Binder variants against uracil DNA glycosylase

The target is uracil DNA glycosylase.

Target sequence: MTLIDEIMAAPENKEFTAKNWKPVFFTPETAKIVIIGQAPSKRVQDTGLMWNDASGDRLRQWLGVDRSEFYDSGDFANIPMDFYYPGKGKSGDLPPRKNIAQKWHPQLLETMPKRQLIILVGNYAQRYYLNLPSKVKLTNVVQSFDQYLPEYFPLVHPSPRNNIWLRKNPWFEQDVVPALQELVRQIIA

Starting binder: SDGLSDEERRELRRRYKVIFRIFLRLMRRAKERGNPELFRQRYGVVQEKLTYVLDEADFRVLEEVVR

Predicted complex (target, then binder):
Amino acid sequence: MTLIDEIMAAPENKEFTAKNWKPVFFTPETAKIVIIGQAPSKRVQDTGLMWNDASGDRLRQWLGVDRSEFYDSGDFANIPMDFYYPGKGKSGDLPPRKNIAQKWHPQLLETMPKRQLIILVGNYAQRYYLNLPSKVKLTNVVQSFDQYLPEYFPLVHPSPRNNIWLRKNPWFEQDVVPALQELVRQIIA
Amino acid sequence: SDGLSDEERRELRRRYKVIFRIFLRLMRRAKERGNPELFRQRYGVVQEKLTYVLDEADFRVLEEVVR
Repeated sequence: MTLIDEIMAAPENKEFTAKNWKPVFFTPETAKIVIIGQAPSKRVQDTGLMWNDASGDRLRQWLGVDRSEFYDSGDFANIPMDFYYPGKGKSGDLPPRKNIAQKWHPQLLETMPKRQLIILVGNYAQRYYLNLPSKVKLTNVVQSFDQYLPEYFPLVHPSPRNNIWLRKNPWFEQDVVPALQELVRQIIA
Repeated sequence: SDGLSDEERRELRRRYKVIFRIFLRLMRRAKERGNPELFRQRYGVVQEKLTYVLDEADFRVLEEVVR
């Protein structure tokens, strides 16, 4: 029984399995870099391809890789905090369900013994993996990404909804992105 | 911890050297921007995590940046 089968059979996923939805993640055994995302968008749920949207375009730009390197090299894994599109809220998609990553991520990570870096995209990934206090400002976490190396690299979410934050925080594209690109290039070379 | 092949040890050292070069750049930029608290934070990470992979040339460059 595969991990995909186990996820689909789990009671908490019964509603999604009944809709014939598949859990969206990609964990090649060869992966050197694991990207922890928030949850599939509706488009990602429909296509089964993580980061197949505008946020993904920006993420690949920040990583310094094209689509072929990202999807086809076997160097990158993609694991969301929740495997299914959570539905629409008032101002965007609903948050990932709690405790999904706690239940499934350890088993998925064990399948990728060559991983060297876990990239934490956005608030939910960072709070879970870095055990952040509830009062910590996430801008400070990303600005201090150096404290989490070599194991983790926190990033802001690449959504176009963050364009204002990016303009207010020019140090991110000036300092953080080049550091990420250099580190990614070294790992996948 | 001592199960590493010579090749694995060389790869690990090379990876840590890239991280060191990244930190040097970040320290220089903190200086340029007049942010001594961020400079000190990043220097602290180098001292805590990276010094044992540095050779003499690396230490000379680090000393120049710290001055």

All structures and effects on binding described here come from computation rather than experiment.

Step 1. The starting binder, which is the first template, receives Arg15Ala and Arg29Met in helix 1, and the variant ranks far worse. In the template, Arg15 hydrogen-bonds to and rests against target Gln116, while Arg29 forms a salt bridge with target Asp175. Neither replacement can supply these polar interactions, but the variant has no reliable pose and the effects of the swaps cannot be separated.

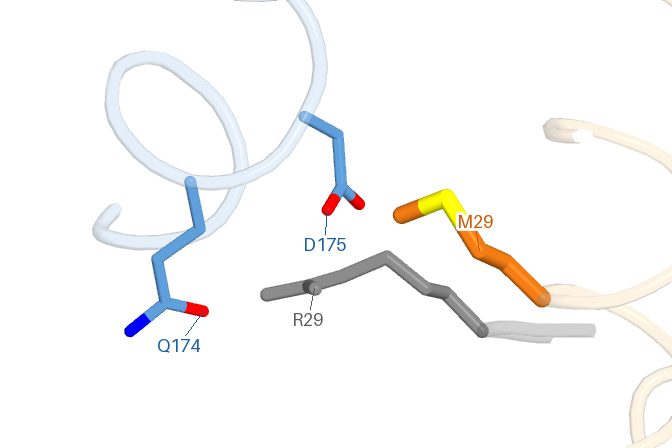
Arg29Met is shown with target Gln174 and Asp175, with the old side chain in gray, the new one in orange and target residues in blue. Only one of the repeated predictions is pictured each time, with dashes for its possible hydrogen bonds; a bond that most other predictions lack is treated as absent in the text.

Step 2. With Arg29Gln in helix 1 and Leu38Gln in helix 2, the binder is predicted to bind more weakly. Neutral Gln29 only grazes target Asp175, giving up the salt bridge, while position 38 stays marginal to target Gln143. Hydrogen bonds also disappear from binder Arg33 to target Gln174 and from binder Gln41 to target Ser144 and Asp146. The lost charge pair is a plausible cause, though it is not isolated.

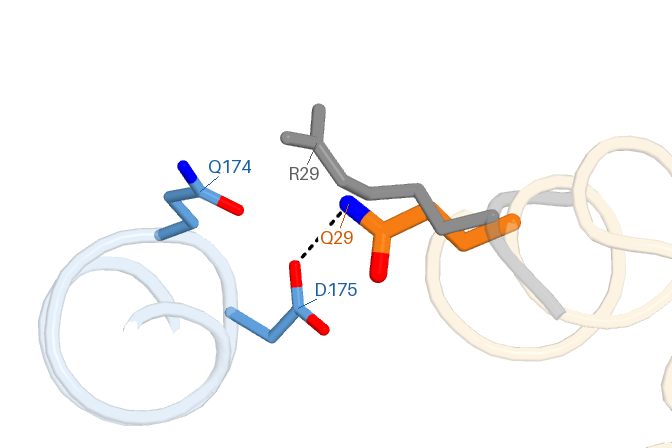
Arg29Gln is shown with target Gln174 and Asp175.

Step 3. Arg33Lys, in helix 1, scores about level with the template, which stays unchanged. Lysine keeps the hydrogen bond to target Gln174 but not the salt bridge with target Asp175. That bridge appears dispensable, at least while the positive charge and hydrogen bond remain.

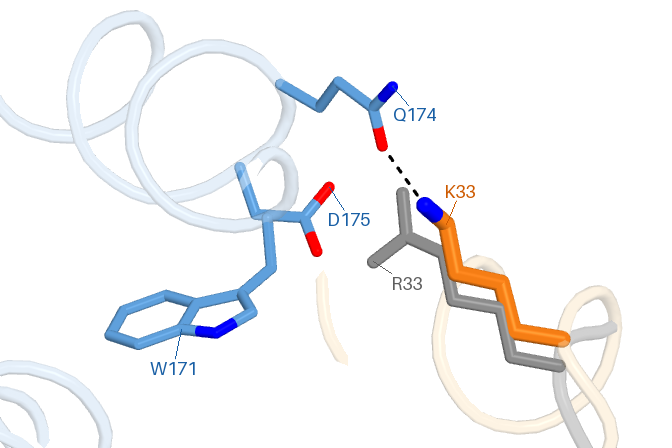
Arg33Lys is shown with target Trp171, Gln174 and Asp175.

Step 4. Arg14Ala and Leu24Ile, both in helix 1, rank better together and enter the template. Position 14 only brushes target Gln186 before and after, and position 24 has no lasting contact in either form. Binder Arg15, however, now lies against target Ile187. The benefit may therefore be indirect, and it cannot be assigned to either swap.

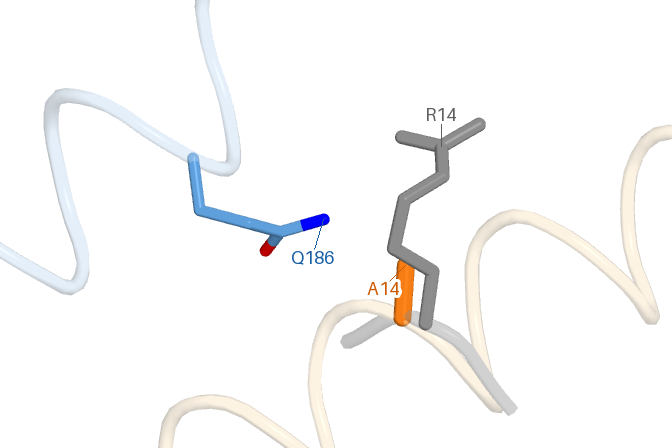
Arg14Ala is shown with target Gln186.

Step 5. With Gln41Thr and Arg42Thr in helix 2, the modelled interface deteriorates. In the template, Gln41 hydrogen-bonds to target Ser144 and Asp146 and leans on Gln147, while Arg42 bonds to the backbone of target Gln143 and forms a salt bridge with Asp146. The short, uncharged threonines hardly reach this patch, which probably explains the decline. Binder Leu26 also loses its packing against target Asp175.

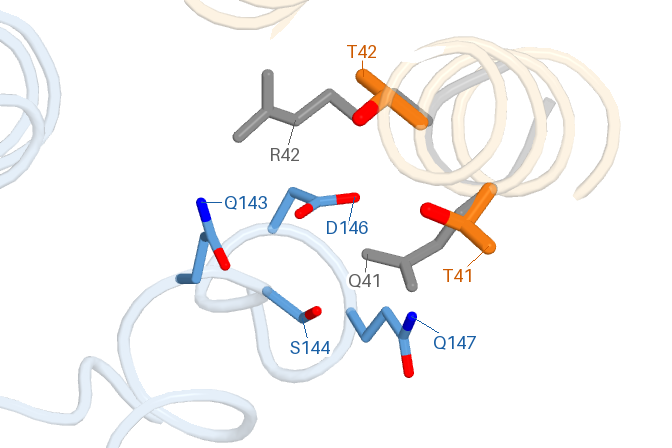
Gln41Thr and Arg42Thr are shown with target Gln143, Ser144, Asp146 and Gln147.

Step 6. A variant carrying Ile22Val in helix 1 and Lys49Ala in helix 2 scores below the template. Val22 still meets target Glu182 and Leu183 but exchanges Ala179 for Gln186. Ala49 cannot reproduce the lysine's hydrogen bonds to the target backbone at Gln147 and Leu149. The binder also shifts: its Leu26 gains target Ala179, but its Arg15 and Val18 lose some packing, and its Arg25 approaches the like-charged target Arg185. Either swap could contribute.

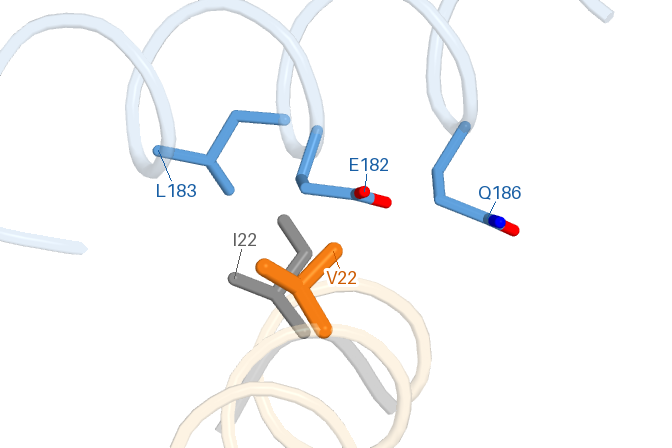
Ile22Val is shown with target Glu182, Leu183 and Gln186, with the old binder superimposed on the new pose.

Step 7. Arg25Tyr, in helix 1, is predicted to bind more weakly. The tyrosine settles against target Pro178 and Ala179, but the salt bridge with target Glu182 is gone. Packing is also lost between binder Arg15 and target Gln186 and Ile187, and between binder Val18 and target Glu182. The new nonpolar contact seems a poor substitute for the charge pair.

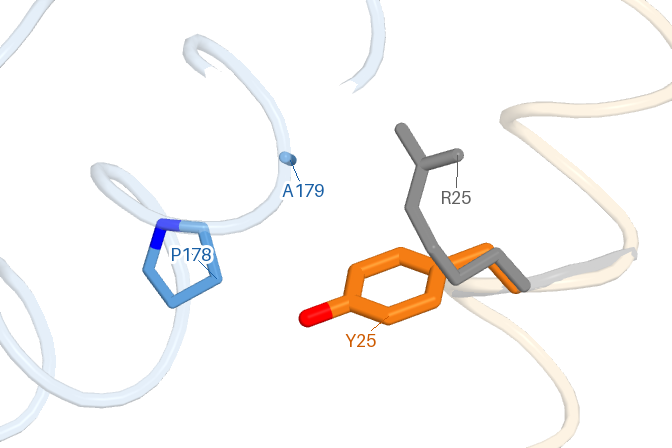
Arg25Tyr is shown with target Pro178 and Ala179, with the old binder superimposed on the new pose.

Step 8. With Tyr16Leu in helix 1 and Tyr52Ser in helix 2, the modelled interface improves, and both swaps are carried forward. Leu16 sits against target Pro150 as the tyrosine does, so this contact apparently needs no aromatic ring. Position 52 has no stable target contact either way, while binder Ile19 gains packing against target Leu149. A closer hydrophobic fit may account for the gain, although neither swap is tested alone.

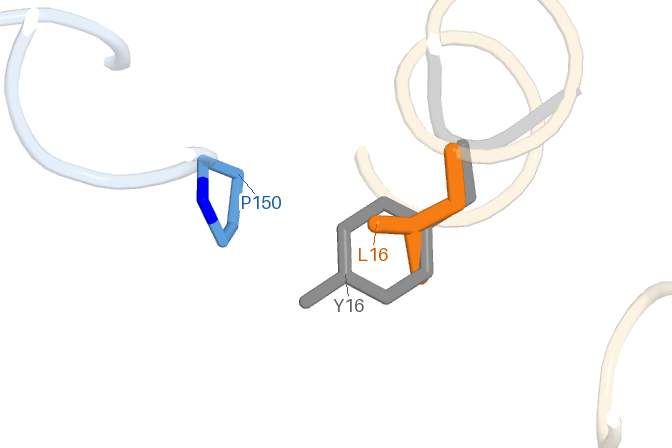
Tyr16Leu is shown with target Pro150.

Step 9. Arg33His in helix 1 and Arg42Trp in helix 2 together score far below the template. The variant cannot be placed on the target with confidence. In the template, Arg33 engages target Gln174 and Asp175, and Arg42 engages target Asp146 and the Gln143 backbone. Removing positive charge opposite both aspartates is a likely cost, and the bulk of tryptophan may add to it.

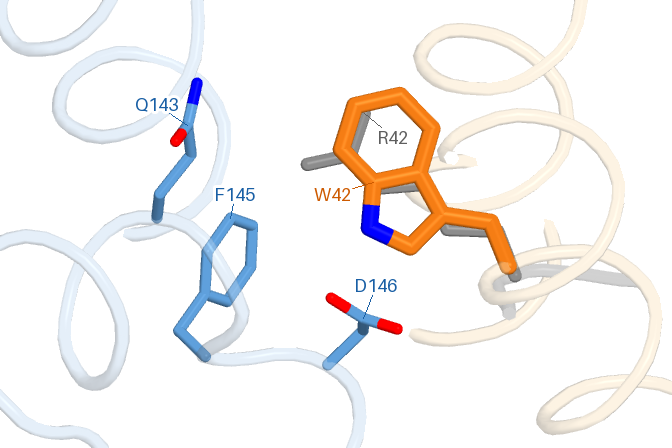
Arg42Trp is shown with target Gln143, Phe145 and Asp146, with the variant superimposed on the template's pose.

Step 10. The single swap Arg25Leu, in helix 1, ranks far worse. Leucine cannot form the arginine's salt bridge with target Glu182, and no dependable pose emerges. Taken with the tyrosine in step 7, this suggests that the position needs a long, positively charged side chain more than hydrophobic surface.

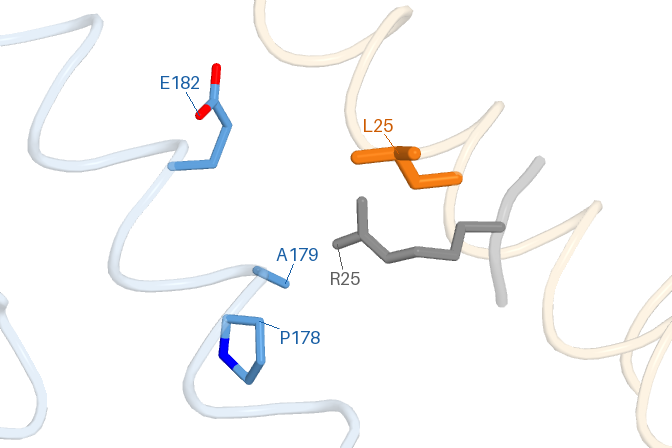
Arg25Leu is shown with target Pro178, Ala179 and Glu182.

Step 11. Ala30Asp, in helix 1, is predicted to bind more tightly and joins the template. Neither alanine nor aspartate makes a persistent contact with the target, so the contacts do not explain this gain.

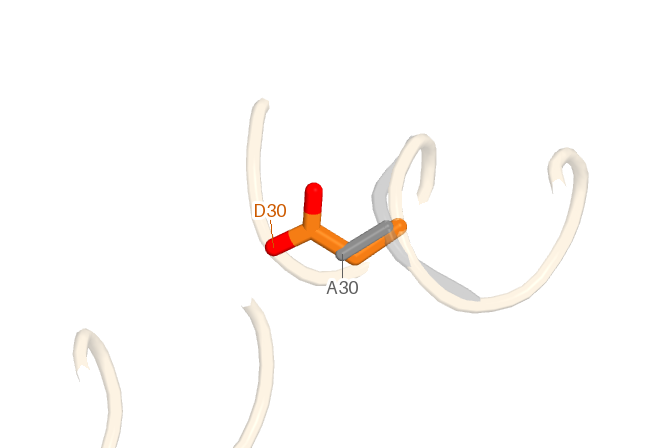
Ala30Asp is shown with no target residue near enough to be drawn.

Step 12. With Lys49Val in helix 2, the modelled interface deteriorates sharply. Lysine reaches the target backbone at Gln147 and Leu149, whereas valine, short and without a side-chain donor, holds no contact. Binder Phe23 also leaves target Leu149, and binder Gln41 and Arg42 lose hydrogen bonds to target Asp146 and Gln143, respectively. The lysine thus appears to be an anchor that steadies other contacts.

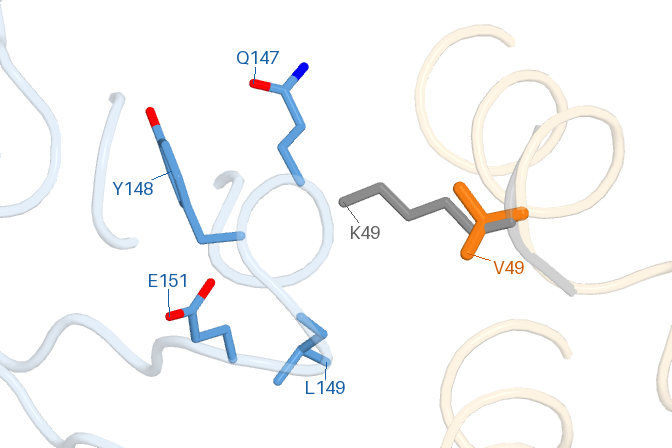
Lys49Val is shown with target Gln147, Tyr148, Leu149 and Glu151.

Step 13. Gln41Ser, in helix 2, leaves the ranking essentially unchanged and is not adopted. Serine retains a hydrogen bond to target Gln147 while giving up those to target Ser144 and Asp146, so the full glutamine network seems unnecessary. This hints that the loss of binder Arg42 matters in step 5, although threonine need not behave like serine.

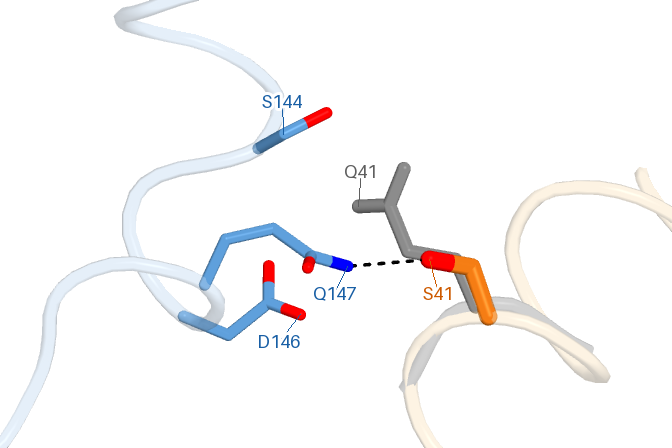
Gln41Ser is shown with target Ser144, Asp146 and Gln147.

Step 14. Glu11Tyr, in helix 1, scores below the template. Both side chains merely skim target Gln116 and Gln186. Binder Gln41 loses its hydrogen bond to target Asp146, but step 13 tolerates that loss, so the contacts offer no clear explanation.

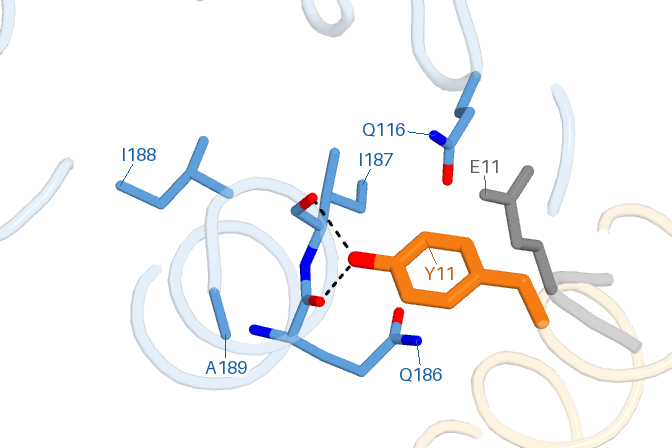
Glu11Tyr is shown with target Gln116, Gln186, Ile187, Ile188 and Ala189.

Step 15. The helix 1 pair Ala14Asn and Arg33Asp is predicted to bind much more weakly. Position 14 remains on the fringe of target Gln186, while Asp33 loses the salt bridge with target Asp175 and disengages. Binder Ile22 gains contact with target Phe145, but binder Phe23, Arg29 and Gln41 lose interactions with target Leu149, Gln174 and Asp146, respectively. Since lysine is tolerated at position 33, repulsion between the aspartates is a reasonable inference, though Ala14Asn may contribute.

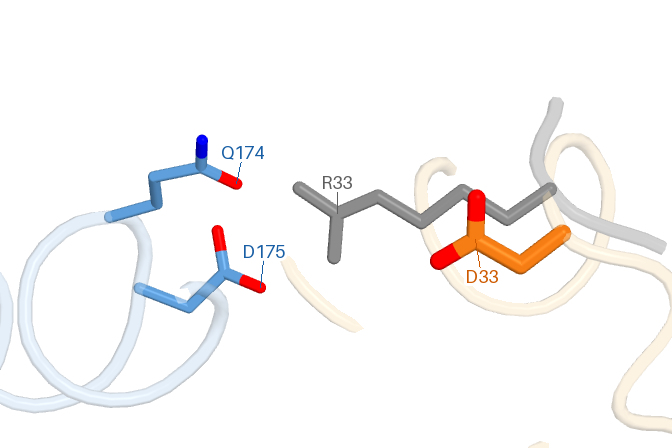
Arg33Asp is shown with target Gln174 and Asp175.

Step 16. Val18Leu and Ile22Gln, a turn apart in helix 1, together rank far worse. In the template, Val18 fits against target Glu182 and Gln186, and Ile22 against target Ala179 and Glu182. The variant has no trustworthy pose. Extra bulk at position 18, a polar amide at position 22, or both may disrupt this close packing.

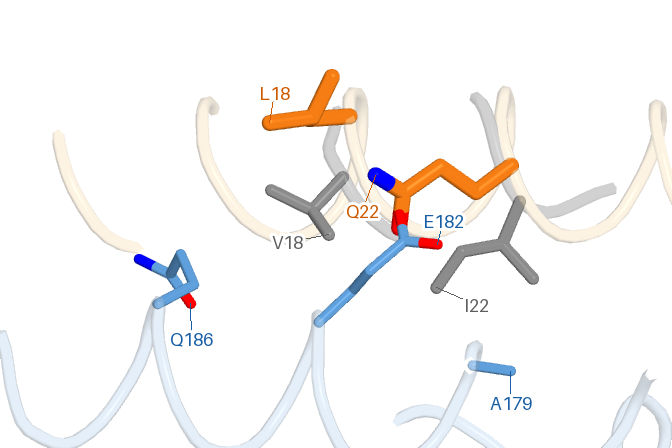
Val18Leu and Ile22Gln are shown with target Ala179, Glu182 and Gln186, with the variant superimposed on the template's pose.

Step 17. With Arg29Leu in helix 1 and Gln41His in helix 2, the binder scores far below the template. Leu29 scarcely meets target Asp175, losing both that salt bridge and the hydrogen bond to the backbone of target Gln174. His41 keeps none of the glutamine's contacts with target Ser144, Asp146 and Gln147, and binder Phe23 parts from target Leu149. Weakening the polar contacts of both helices at once probably explains the size of the drop.

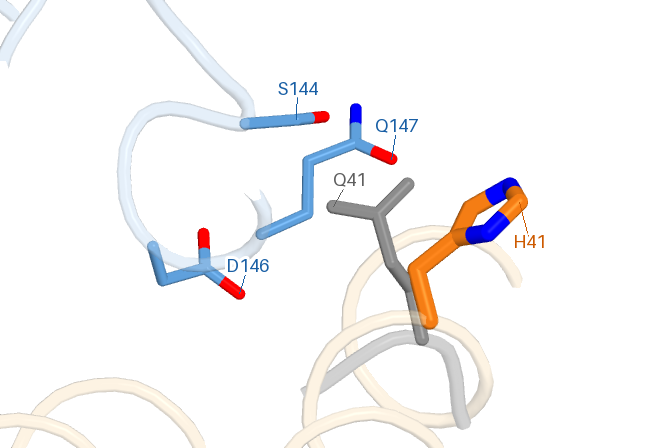
Gln41His is shown with target Ser144, Asp146 and Gln147.

The best design of the series is the template from step 11. It carries Arg14Ala, Tyr16Leu, Leu24Ile, Ala30Asp and Tyr52Ser, ranks far better than the starting binder and has a confidently predicted interface.

Final binder: SDGLSDEERRELRARLKVIFRIFIRLMRRDKERGNPELFRQRYGVVQEKLTSVLDEADFRVLEEVVR

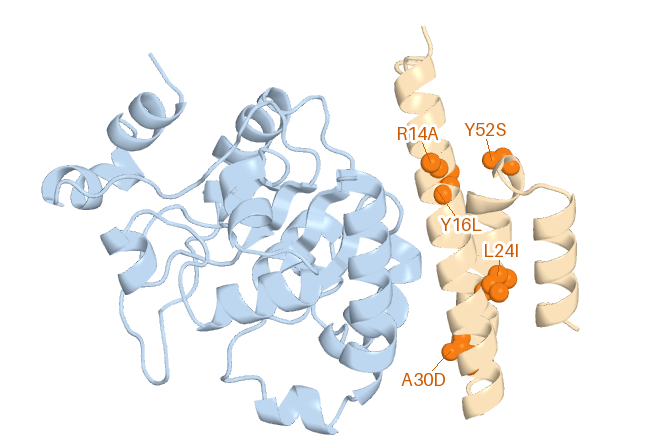
The final complex is shown with the target in pale blue, the binder in pale orange and the side chains that differ from the start as orange spheres.

Against this target, the predictions favor a hydrophobic face on helix 1 bordered by long, positively charged side chains. Single swaps give the clearest support to binder Arg25, which pairs with target Glu182, and binder Lys49, which bonds to the target backbone at Gln147 and Leu149. Paired swaps also point to binder Arg29 opposite target Asp175 and binder Arg42 opposite target Asp146, and less firmly to binder Arg15 at target Gln116. Binder position 33 accepts arginine or lysine, and position 41 accepts glutamine or serine, both of which hydrogen-bond to target Gln147.

The binder's hydrophobic face consists of Leu16, Val18, Ile19, Ile22, Phe23 and Leu26, and covers a target surface that includes Phe145, Leu149, Pro150, Ala179 and Leu183. The predictions favor keeping valine at binder position 18 and isoleucine at 22, although these are changed only in pairs. They disfavor hydrophobic replacements at positions 25 and 49 and tyrosine at 11, and probably also an acidic residue at 33 or an uncharged one at 29 or 42. The variants that improve leave these anchors intact and mostly alter positions with little or no direct target contact.